Client: The target here is the rhodanese-like domain-containing protein from a Saprospiraceae bacterium, and the binder is a designed minibinder of 91 residues. Which part of the target does the binder cover? The two starting sequences are these.
Target: MNNWLFLAFLSIGAISCAHAQSTETVVPGVKTTPGVVTNISVDQLAAALAADSSIHVLDVRSIQEYVGGHIANAKQIDILQNEHFKEEIQKLDKNHTYWVYCRSGHRSLIAADEMIRAGFTSVINVEGGFNAWSARKKE
Starting binder: SLEEYFDLENPAATMKFMEKYLRKKLKGVSQETFTRFMQKFYDFYQKAEKEYKEIKKNAEDDDELEEELEKLEAEIEEFFEKLEKEVNKVQ

The predicted pose of the binder on its target:
């Protein structure tokens, strides 16, 4: 009466769909993928801050650059002081999403890649950095 | 004294010296506390630099220039006295 082939088909269909769409959405239209640095614009960062002012923003420039002007509430850790940078990121919750910026986007990409290798699950590089951020605020 | 390293014509050297000084004096504090002190110092430096430039622009003779620079030096000394007290409180 009962058909074991019927149950076998149900089992196969349920397993194959589970992993195809695992991404995390951090802002409207932006998703992160574990193990991969995601790049966004300064306009997307501004939208993220407007939606949630408590997001974790990292400034990886020097302290001299930071005190001369920085994105509000950014935590500063200089990537070029690499032993210090490694020590400070170990104090962070690696399961949070971090928006990382520098002056132009190059140092921050290096920092974001290092964070991914250190086990951070969601790391976003802000393209154009503080230069692009400052230019948009002029409006 | 700290005033010897406060150079209103060399911001980069002054900031580097203060970073080194505060790193030593603020051992064991959070990175956030360190950056707050550096920001406080930078804000004062900019104010003092602006005052210095105005004094040089507006002084009519050498006696007036010297008098106004002495007032600015006293302001700088007062800032460092307050800063050192604040640093000692967070240790």
């Amino acid at each position: 009466m009962n058909n074991w082939l019927f149950l076998a088909f149900l089992s196969i269909g349920a397993i194959s769909c589970a992993h195809a769409q695992s991404t995390e959405t951090v802002v409207p239209g932006v998703k992160t993928t574990p193990g991969v640095v995601t790049n966004i614009s300064v306009d997307q960062l501004a939208a993220a801050l407007a939606a949630d002012s408590s997001i974790h923003v990292l400034d990886v420039r020097s302290i001299q650059e930071y005190v001369g002007g920085h994105i509000a509430n950014a935590k500063q850790i200089d990537i070029l002081q690499n032993e210090h940078f490694k020590e400070e990121i170990q104090k962070l919750d690696k399961n949070h999403t971090y928006w990382v910026y520098c002056r132009s986007g190059h140092r921050s990409l290096i920092a974001a890649d290092e964070m991914i290798r250190a086990g951070f699950t969601s790391v976003i590089n802000v393209e154009g950095g503080f230069n692009a951020w400052s230019a948009r605020k002029k409006e | 004294s700290l005033e010897e390293y406060f150079d209103l014509e060399n911001p980069a050297a002054t900031m580097k010296f203060m970073e080194k000084y505060l790193r030593k004096k603020l051992k064991g504090v959070s990175q956030e506390t360190f950056t707050r002190f550096m920001q406080k110092f930078y804000d004062f430096y900019q104010k003092a630099e602006k005052e210095y430039k105005e004094i040089k622009k507006n002084a009519e003779d050498d006696d007036e220039l010297e008098e106004e620079l002495e007032k600015l030096e006293a302001e700088i000394e007062e800032f460092f006295e307050k800063l050192e007290k604040e640093v000692n409180k967070v240790q």

Consultant: It covers a patch built mostly from two helical stretches and a strand. Ile63, Gln64, Tyr66, Val67 and Gly68 lie in one helical stretch, His84 and Glu88 in another, and Lys75, Gln76 and Ile77 in the strand; His70 and Gln81 are in loops. The patch is therefore part greasy, part polar. The binder meets it with its first two helices. On helix 1, Glu19 rests against the target's Ile63 and hydrogen-bonds to Gln64 and Gln81. On helix 2, Phe34, Thr35 and Met38 also cover Ile63, Gln31 hydrogen-bonds to Gln76 and His84, Gln39 bonds to the backbone of Val67, and Tyr42 lies over Val67 and Gly68. Structures and outcomes alike are computed, not measured: each effect comes from comparing how a structure prediction model scores the interfaces.

Client: Take helix 1 of the binder first. Would the Lys16→Asp variant hurt the binder's grip on the target?

Consultant: Yes, it is predicted to weaken binding by a large margin, so the starting design stays the running best. Lys16 only grazes the target's Gln64 to begin with. With Asp16 the model settles on no reliable placement, so there are no new contacts to read, and the loss of so slight a touch doesn't explain the size of the drop.

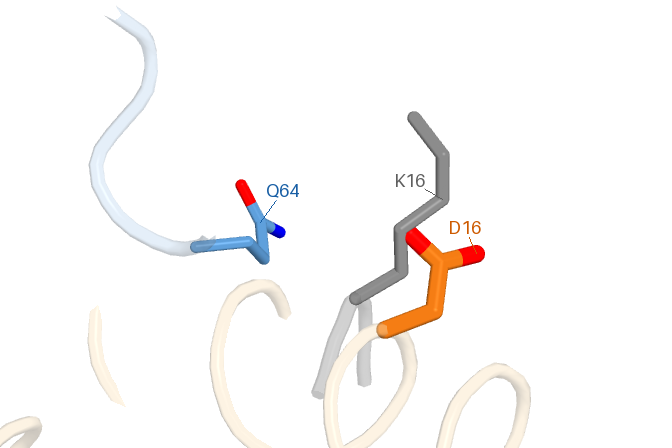
Close-up of Lys16→Asp, with the old side chain in gray, the new one in orange and the target's Gln64 in blue. These views use one predicted model apiece and draw its polar contacts as dashes; the description keeps to bonds found in a majority of the models.

Client: On helix 2, does Gln39→Met disrupt the binder's association with the target?

Consultant: Yes, association is predicted to be badly disrupted, and the edit is dropped. Gln39 lies against the target's Val67 and hydrogen-bonds to its backbone. Met39 is about as long but its side chain has no amide to make that bond, which probably contributes to the loss. The model gives no trustworthy pose for the variant.

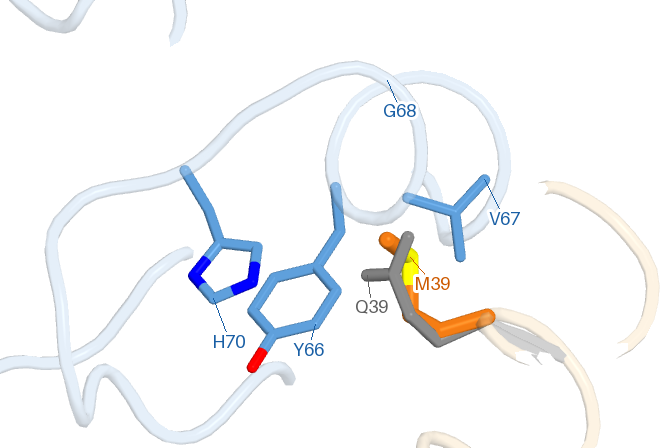
Close-up of Gln39→Met laid onto the earlier design's pose, with the target's Tyr66, Val67, Gly68 and His70.

Client: Does the variant with Met38→Phe and Gln39→Phe together enhance binding of the binder to the target?

Consultant: No, it is predicted to reduce binding sharply, and the starting design remains the running best. Met38 covers the target's Ile63, while Gln39 holds the backbone of Val67. Phe39 can't replace that side-chain hydrogen bond, a likely part of the problem. The edits came as a pair, though, and with no dependable pose the share due to Phe38 is unknown.

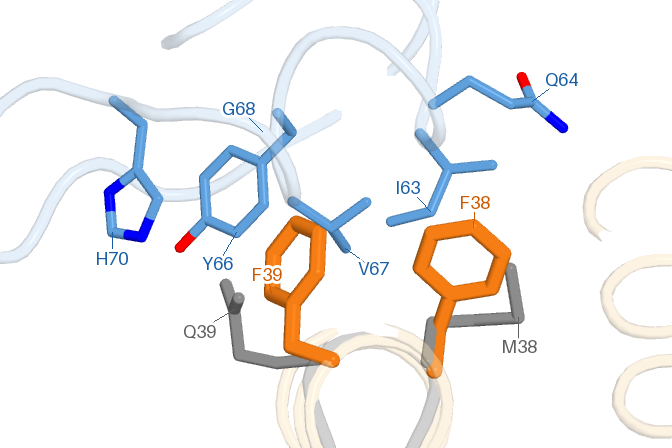
Close-up of Met38→Phe and Gln39→Phe laid onto the earlier design's pose, with the target's Ile63, Gln64, Tyr66, Val67, Gly68 and His70.

Client: Back on helix 1, does Ala12→Glu make the binder bind the target better?

Consultant: Yes, predicted binding goes up, and Glu12 is carried forward in a new running best. Neither Ala12 nor Glu12 keeps any steady contact with the target, so the contacts don't explain the gain.

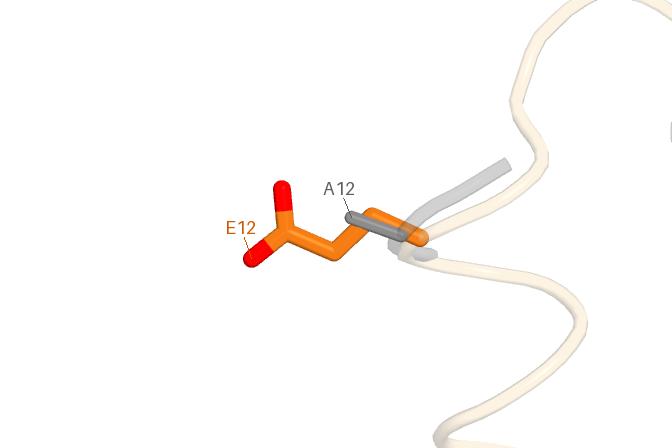
Close-up of Ala12→Glu, with no target residue near enough to be drawn.

Client: With Glu12 in place, does Thr35→Val on helix 2 strengthen or weaken the complex with the target?

Consultant: It strengthens it, by the prediction, and Val35 joins Glu12 in the running best. Thr35 touches the target's Ile63 and Gln76; Val35 keeps Ile63 and trades Gln76 for Tyr66. A side chain of similar size but without the hydroxyl probably suits those two neighbors better. The gain comes even though the binder's Glu32 loses its contact with the target's Lys75.

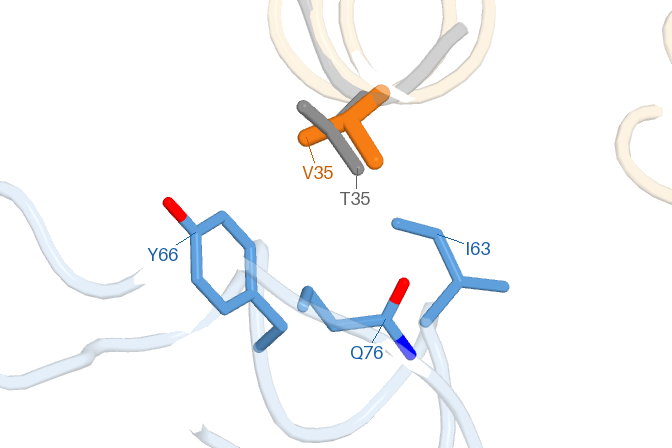
Close-up of Thr35→Val, with the target's Ile63, Tyr66 and Gln76.

Client: Any binding penalty from Gln31→Tyr, also on helix 2?

Consultant: Yes, a large predicted penalty, so Gln31 stays. Gln31 hydrogen-bonds to the target's Gln76, through both its side chain and its backbone, and to His84. Tyr31 keeps a bond to the Gln76 side chain and lies against Gln76, His84 and Glu88, but gives up the bonds to the Gln76 backbone and to His84. The added aromatic surface apparently doesn't repay those lost polar links. The binder's Glu19 also loses its bond to the target's Gln81.

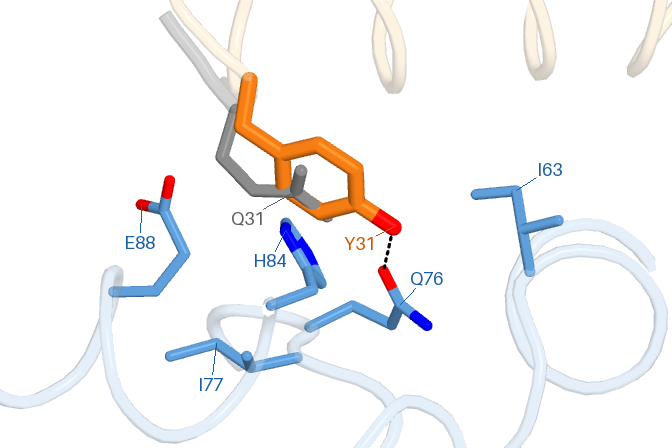
Close-up of Gln31→Tyr, with the target's Ile63, Gln76, Ile77, His84 and Glu88.

Client: Would the variant pairing Glu12→Arg with Lys16→Asn hurt the binder's grip on the target?

Consultant: No, predicted binding holds about steady, and without a gain the pair isn't carried forward. Arg12, like Glu12, finds no steady partner on the target. Asn16 forms a hydrogen bond to the target's Gln64, where Lys16 has only a glancing touch. That extra bond brings no visible net benefit here, and the pair can't show whether one edit offsets the other.

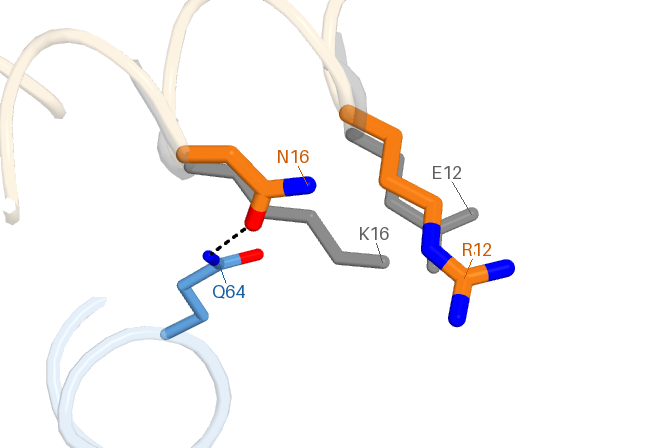
Close-up of Glu12→Arg and Lys16→Asn, with the target's Gln64.

Client: Now Lys16→Asp again, this time together with Gln31→His. Does the pair disrupt the binder's association with the target?

Consultant: No, association is predicted to be promoted, and both edits enter the running best beside Glu12 and Val35. His31 keeps every hydrogen bond of Gln31, to Gln76 and His84 of the target, and also lies against His84 and Glu88. Asp16 now bonds to the target's Gln64. A ring that can still hydrogen-bond plausibly suits this polar corner, but no variant separates the two edits. Asp16 fares badly alone in the starting design, so its effect seems to depend on its surroundings. The gain also comes despite the loss of Glu19's bond to Gln81 and a new closeness between two negative charges, the binder's Glu32 and the target's Glu88.

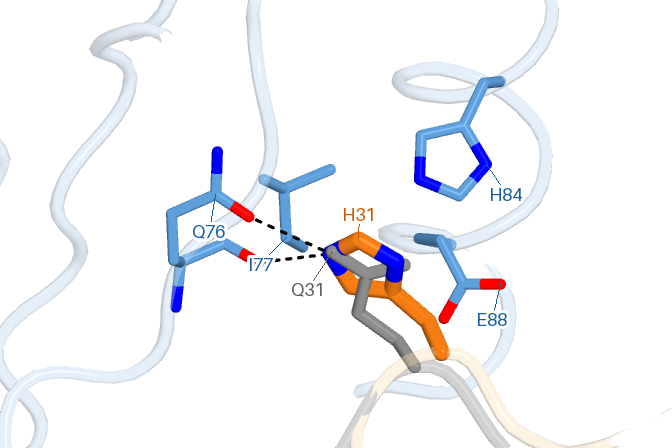
Close-up of Gln31→His, with the target's Gln76, Ile77, His84 and Glu88.

Client: Does the His31→Asn variant enhance binding of the binder to the target?

Consultant: No, it is predicted to reduce binding, and His31 stays. Asn31 still bonds to the Gln76 backbone and to His84, and still touches His84 and Glu88 of the target. What goes is the hydrogen bond to the Gln76 side chain. The shorter side chain probably serves this spot less fully than histidine.

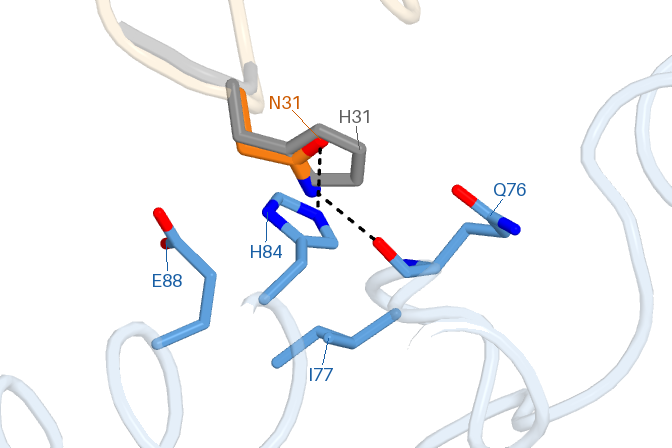
Close-up of His31→Asn, with the target's Gln76, Ile77, His84 and Glu88.

Client: Does combining Glu19→Tyr on helix 1 with Val35→Phe on helix 2 make the binder bind the target better?

Consultant: No, it is predicted to bind far worse, and the running best is unchanged. Glu19 rests against the target's Ile63 and bonds to Gln64; Val35 covers Ile63 and Tyr66. Both replacements are much bulkier, and crowding around Ile63 is one possible reason. The model reaches no firm pose, and the pair alone can't say which edit does the damage.

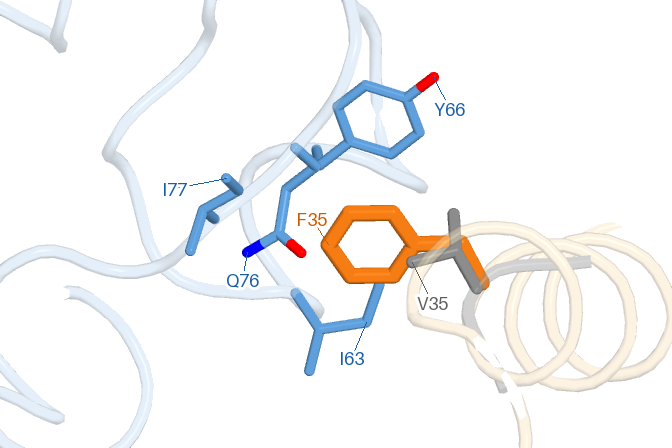
Close-up of Val35→Phe laid onto the earlier design's pose, with the target's Ile63, Tyr66, Gln76 and Ile77.

Client: Taking position 19 alone, does Glu19→Phe strengthen or weaken the complex with the target?

Consultant: It weakens it greatly, by the prediction, and Glu19 is kept. Phe19 still covers the target's Ile63 but can't form Glu19's hydrogen bond to Gln64. The losses spread: the binder's Met15 and Asp16 also let go of Gln64, and Glu32 loses its salt bridge with Lys75. Covering Ile63 is evidently not enough here; the polar link to Gln64 seems to matter too.

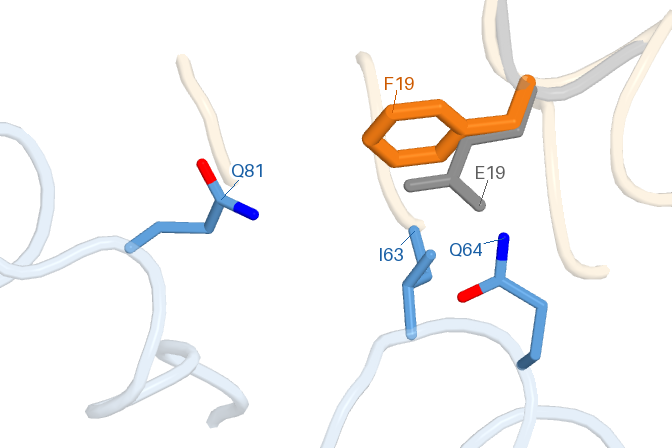
Close-up of Glu19→Phe, with the target's Ile63, Gln64 and Gln81.

Client: And a charged replacement at the same place: any binding penalty from Glu19→Arg?

Consultant: Yes, again a large predicted penalty, and the running best stands. Arg19 is polar and still lies on the target's Ile63, yet it makes no bond to Gln64. Met15 and Asp16 of the binder lose their contacts with Gln64 as well. Being polar is apparently not sufficient; the side chain has to keep the Gln64 link that glutamate makes. The close approach of Glu32 to the target's Glu88 also disappears, without rescuing the variant.

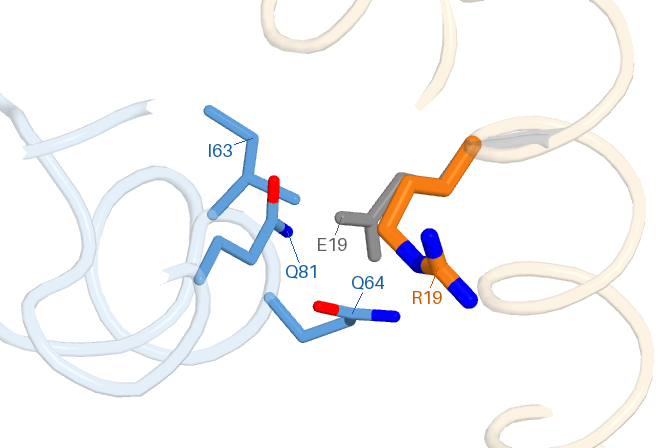
Close-up of Glu19→Arg, with the old binder laid onto the new pose and the target's Ile63, Gln64 and Gln81.

Client: Would the variant with Asp16→Glu and Gln39→Met hurt the binder's grip on the target?

Consultant: Yes, it is predicted to weaken binding heavily, so neither edit is kept. Met39 gains surface contact, reaching the target's Tyr66, Val67 and His70, but loses the hydrogen bond to the Val67 backbone. Glu16 only skims Gln64, where Asp16 bonds to it. The missing bond at position 39 is a likely factor, since Met39 also fares badly by itself in the starting design, but the share due to Glu16 stays open.

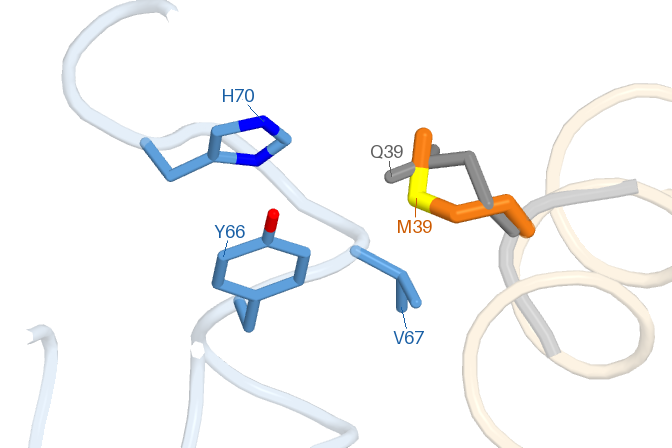
Close-up of Gln39→Met, with the target's Tyr66, Val67 and His70.

Client: Leu8 sits in a loop ahead of helix 1. Does Leu8→Pro disrupt the binder's association with the target?

Consultant: No, association is predicted to be essentially unaffected, and Leu8 stays for want of a gain. Neither residue has a steady contact with the target. Elsewhere, Met15's contact with Gln64 and Glu32's salt bridge with Lys75 drop out, yet the prediction hardly moves, so those two contacts may be less critical than they look.

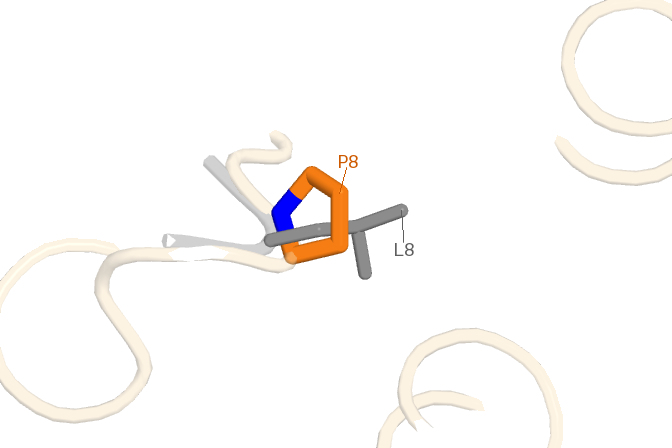
Close-up of Leu8→Pro, with no target residue near enough to be drawn.

Client: Returning to position 31, does the His31→Leu variant enhance binding of the binder to the target?

Consultant: No, it is predicted to reduce binding severely, and His31 remains in the running best. Leucine has no side-chain group to hydrogen-bond with Gln76 or His84 of the target, so the polar links of His31 are given up, the probable reason for the fall. No convincing pose emerges for the variant.

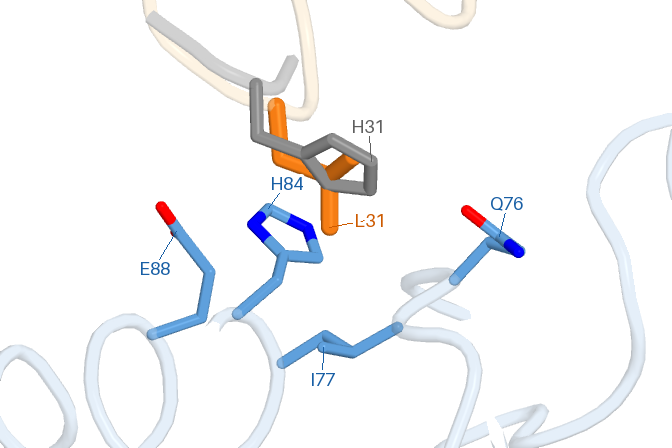
Close-up of His31→Leu laid onto the earlier design's pose, with the target's Gln76, Ile77, His84 and Glu88.

Client: Does Ala13→Leu on helix 1 make the binder bind the target better?

Consultant: No, predicted binding stays about the same, and Ala13 is retained. Neither the small alanine nor the larger leucine makes steady contact with the target, which fits the flat result.

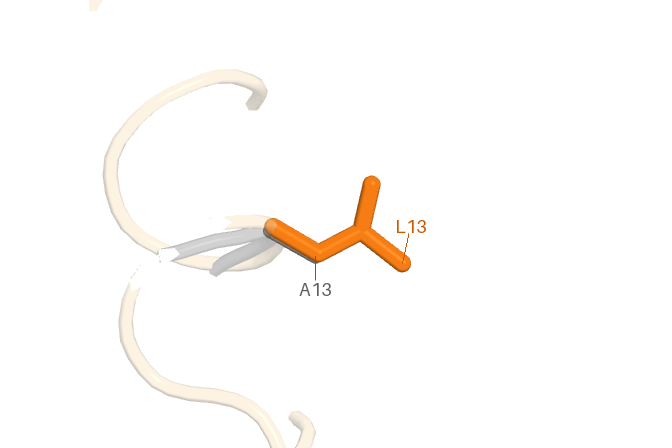
Close-up of Ala13→Leu, with no target residue near enough to be drawn.

Client: Helix 3 hasn't come up yet. Does Leu83→Phe strengthen or weaken the complex with the target?

Consultant: It does neither, as far as the prediction shows, and Leu83 stays. The position has no steady contact with the target before or after the edit, so the added ring has nothing there to act on directly.

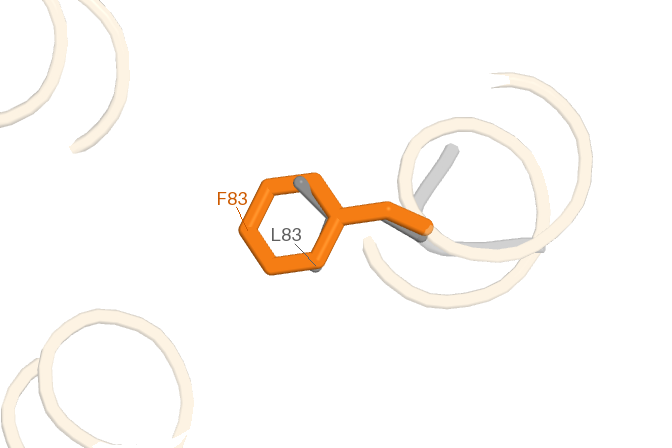
Close-up of Leu83→Phe, with no target residue near enough to be drawn.

Client: Any binding penalty from Glu32→Asp on helix 2?

Consultant: None predicted, and no bonus either, so Glu32 is kept. Glu32 forms a salt bridge with the target's Lys75 while sitting near the like-charged Glu88. Asp32 keeps the salt bridge and no longer crowds Glu88. Keeping the negative charge opposite Lys75 may be why little changes; relief from Glu88 brings no visible gain.

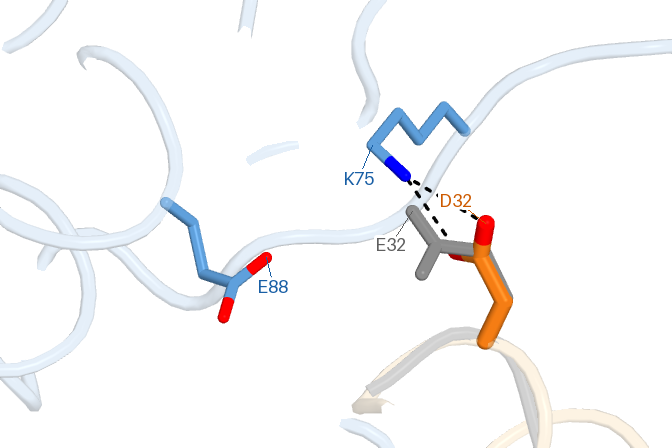
Close-up of Glu32→Asp, with the target's Lys75 and Glu88.

Client: Would the variant with Met15→Lys and Asp16→Asn hurt the binder's grip on the target?

Consultant: Yes, it is predicted to weaken binding, and the running best keeps Met15 and Asp16. Met15 lies against the target's Gln64, while Lys15 scarcely reaches it. Asn16 still bonds to Gln64, as Asp16 does. The poorer contact at position 15 may contribute, but the edits came together and neither can be blamed alone.

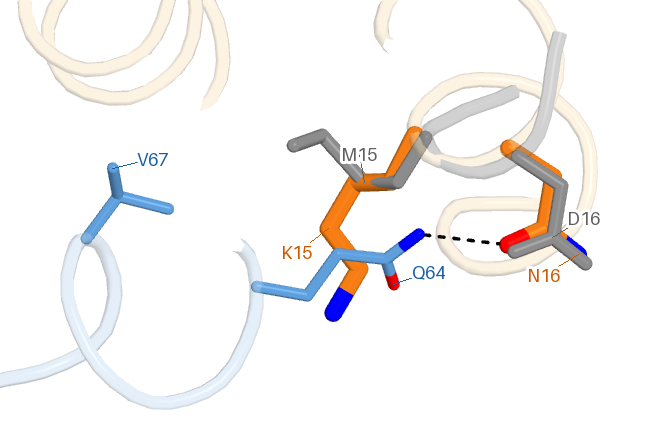
Close-up of Met15→Lys and Asp16→Asn, with the target's Gln64 and Val67.

Client: Which design comes out best overall, then?

Consultant: The one carrying Ala12→Glu, Lys16→Asp, Gln31→His and Thr35→Val. It is predicted to be far better than the starting design, with a confident modelled interface, though whether it really binds is unknown.
Final binder: SLEEYFDLENPEATMDFMEKYLRKKLKGVSHETFVRFMQKFYDFYQKAEKEYKEIKKNAEDDDELEEELEKLEAEIEEFFEKLEKEVNKVQ

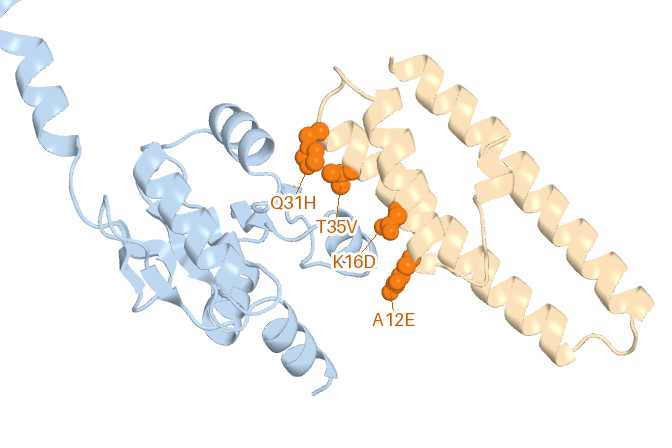
The whole final complex, with the target in pale blue, the binder in pale orange and the side chains that differ from the start as orange spheres.

Client: So what does this target want from a binder?

Consultant: The predictions favor a greasy center with specific polar links around it. At the center, Phe34, Val35 and Met38 of the binder cover the target's Ile63. Position 35 favors a compact nonpolar side chain; the larger phenylalanine fails there, though only alongside a change at 19. Tyr42 covers Val67 and Gly68, but it is never varied, so its importance is untested.

Around that center, position 19 favors glutamate, which touches Ile63 and bonds to Gln64; phenylalanine and arginine keep the first contact, lose the second and fare far worse. Position 39 favors glutamine for its bond to the Val67 backbone, and every variant without it drops sharply, though only one tests that change alone. Position 31 favors a side chain that bonds to both Gln76 and His84. Histidine does best in the predictions, with the caution that it arrives together with Asp16; asparagine is weaker, and tyrosine and leucine much weaker.

At position 16, a bond to Gln64 looks useful but depends on context. At position 32, either acidic residue serves opposite Lys75. What to avoid is exchanging these polar links for greasy bulk. Away from the contact surface, most edits change little, yet Ala12→Glu helps for reasons the contacts don't reveal, so distance from the target doesn't guarantee that a position is neutral.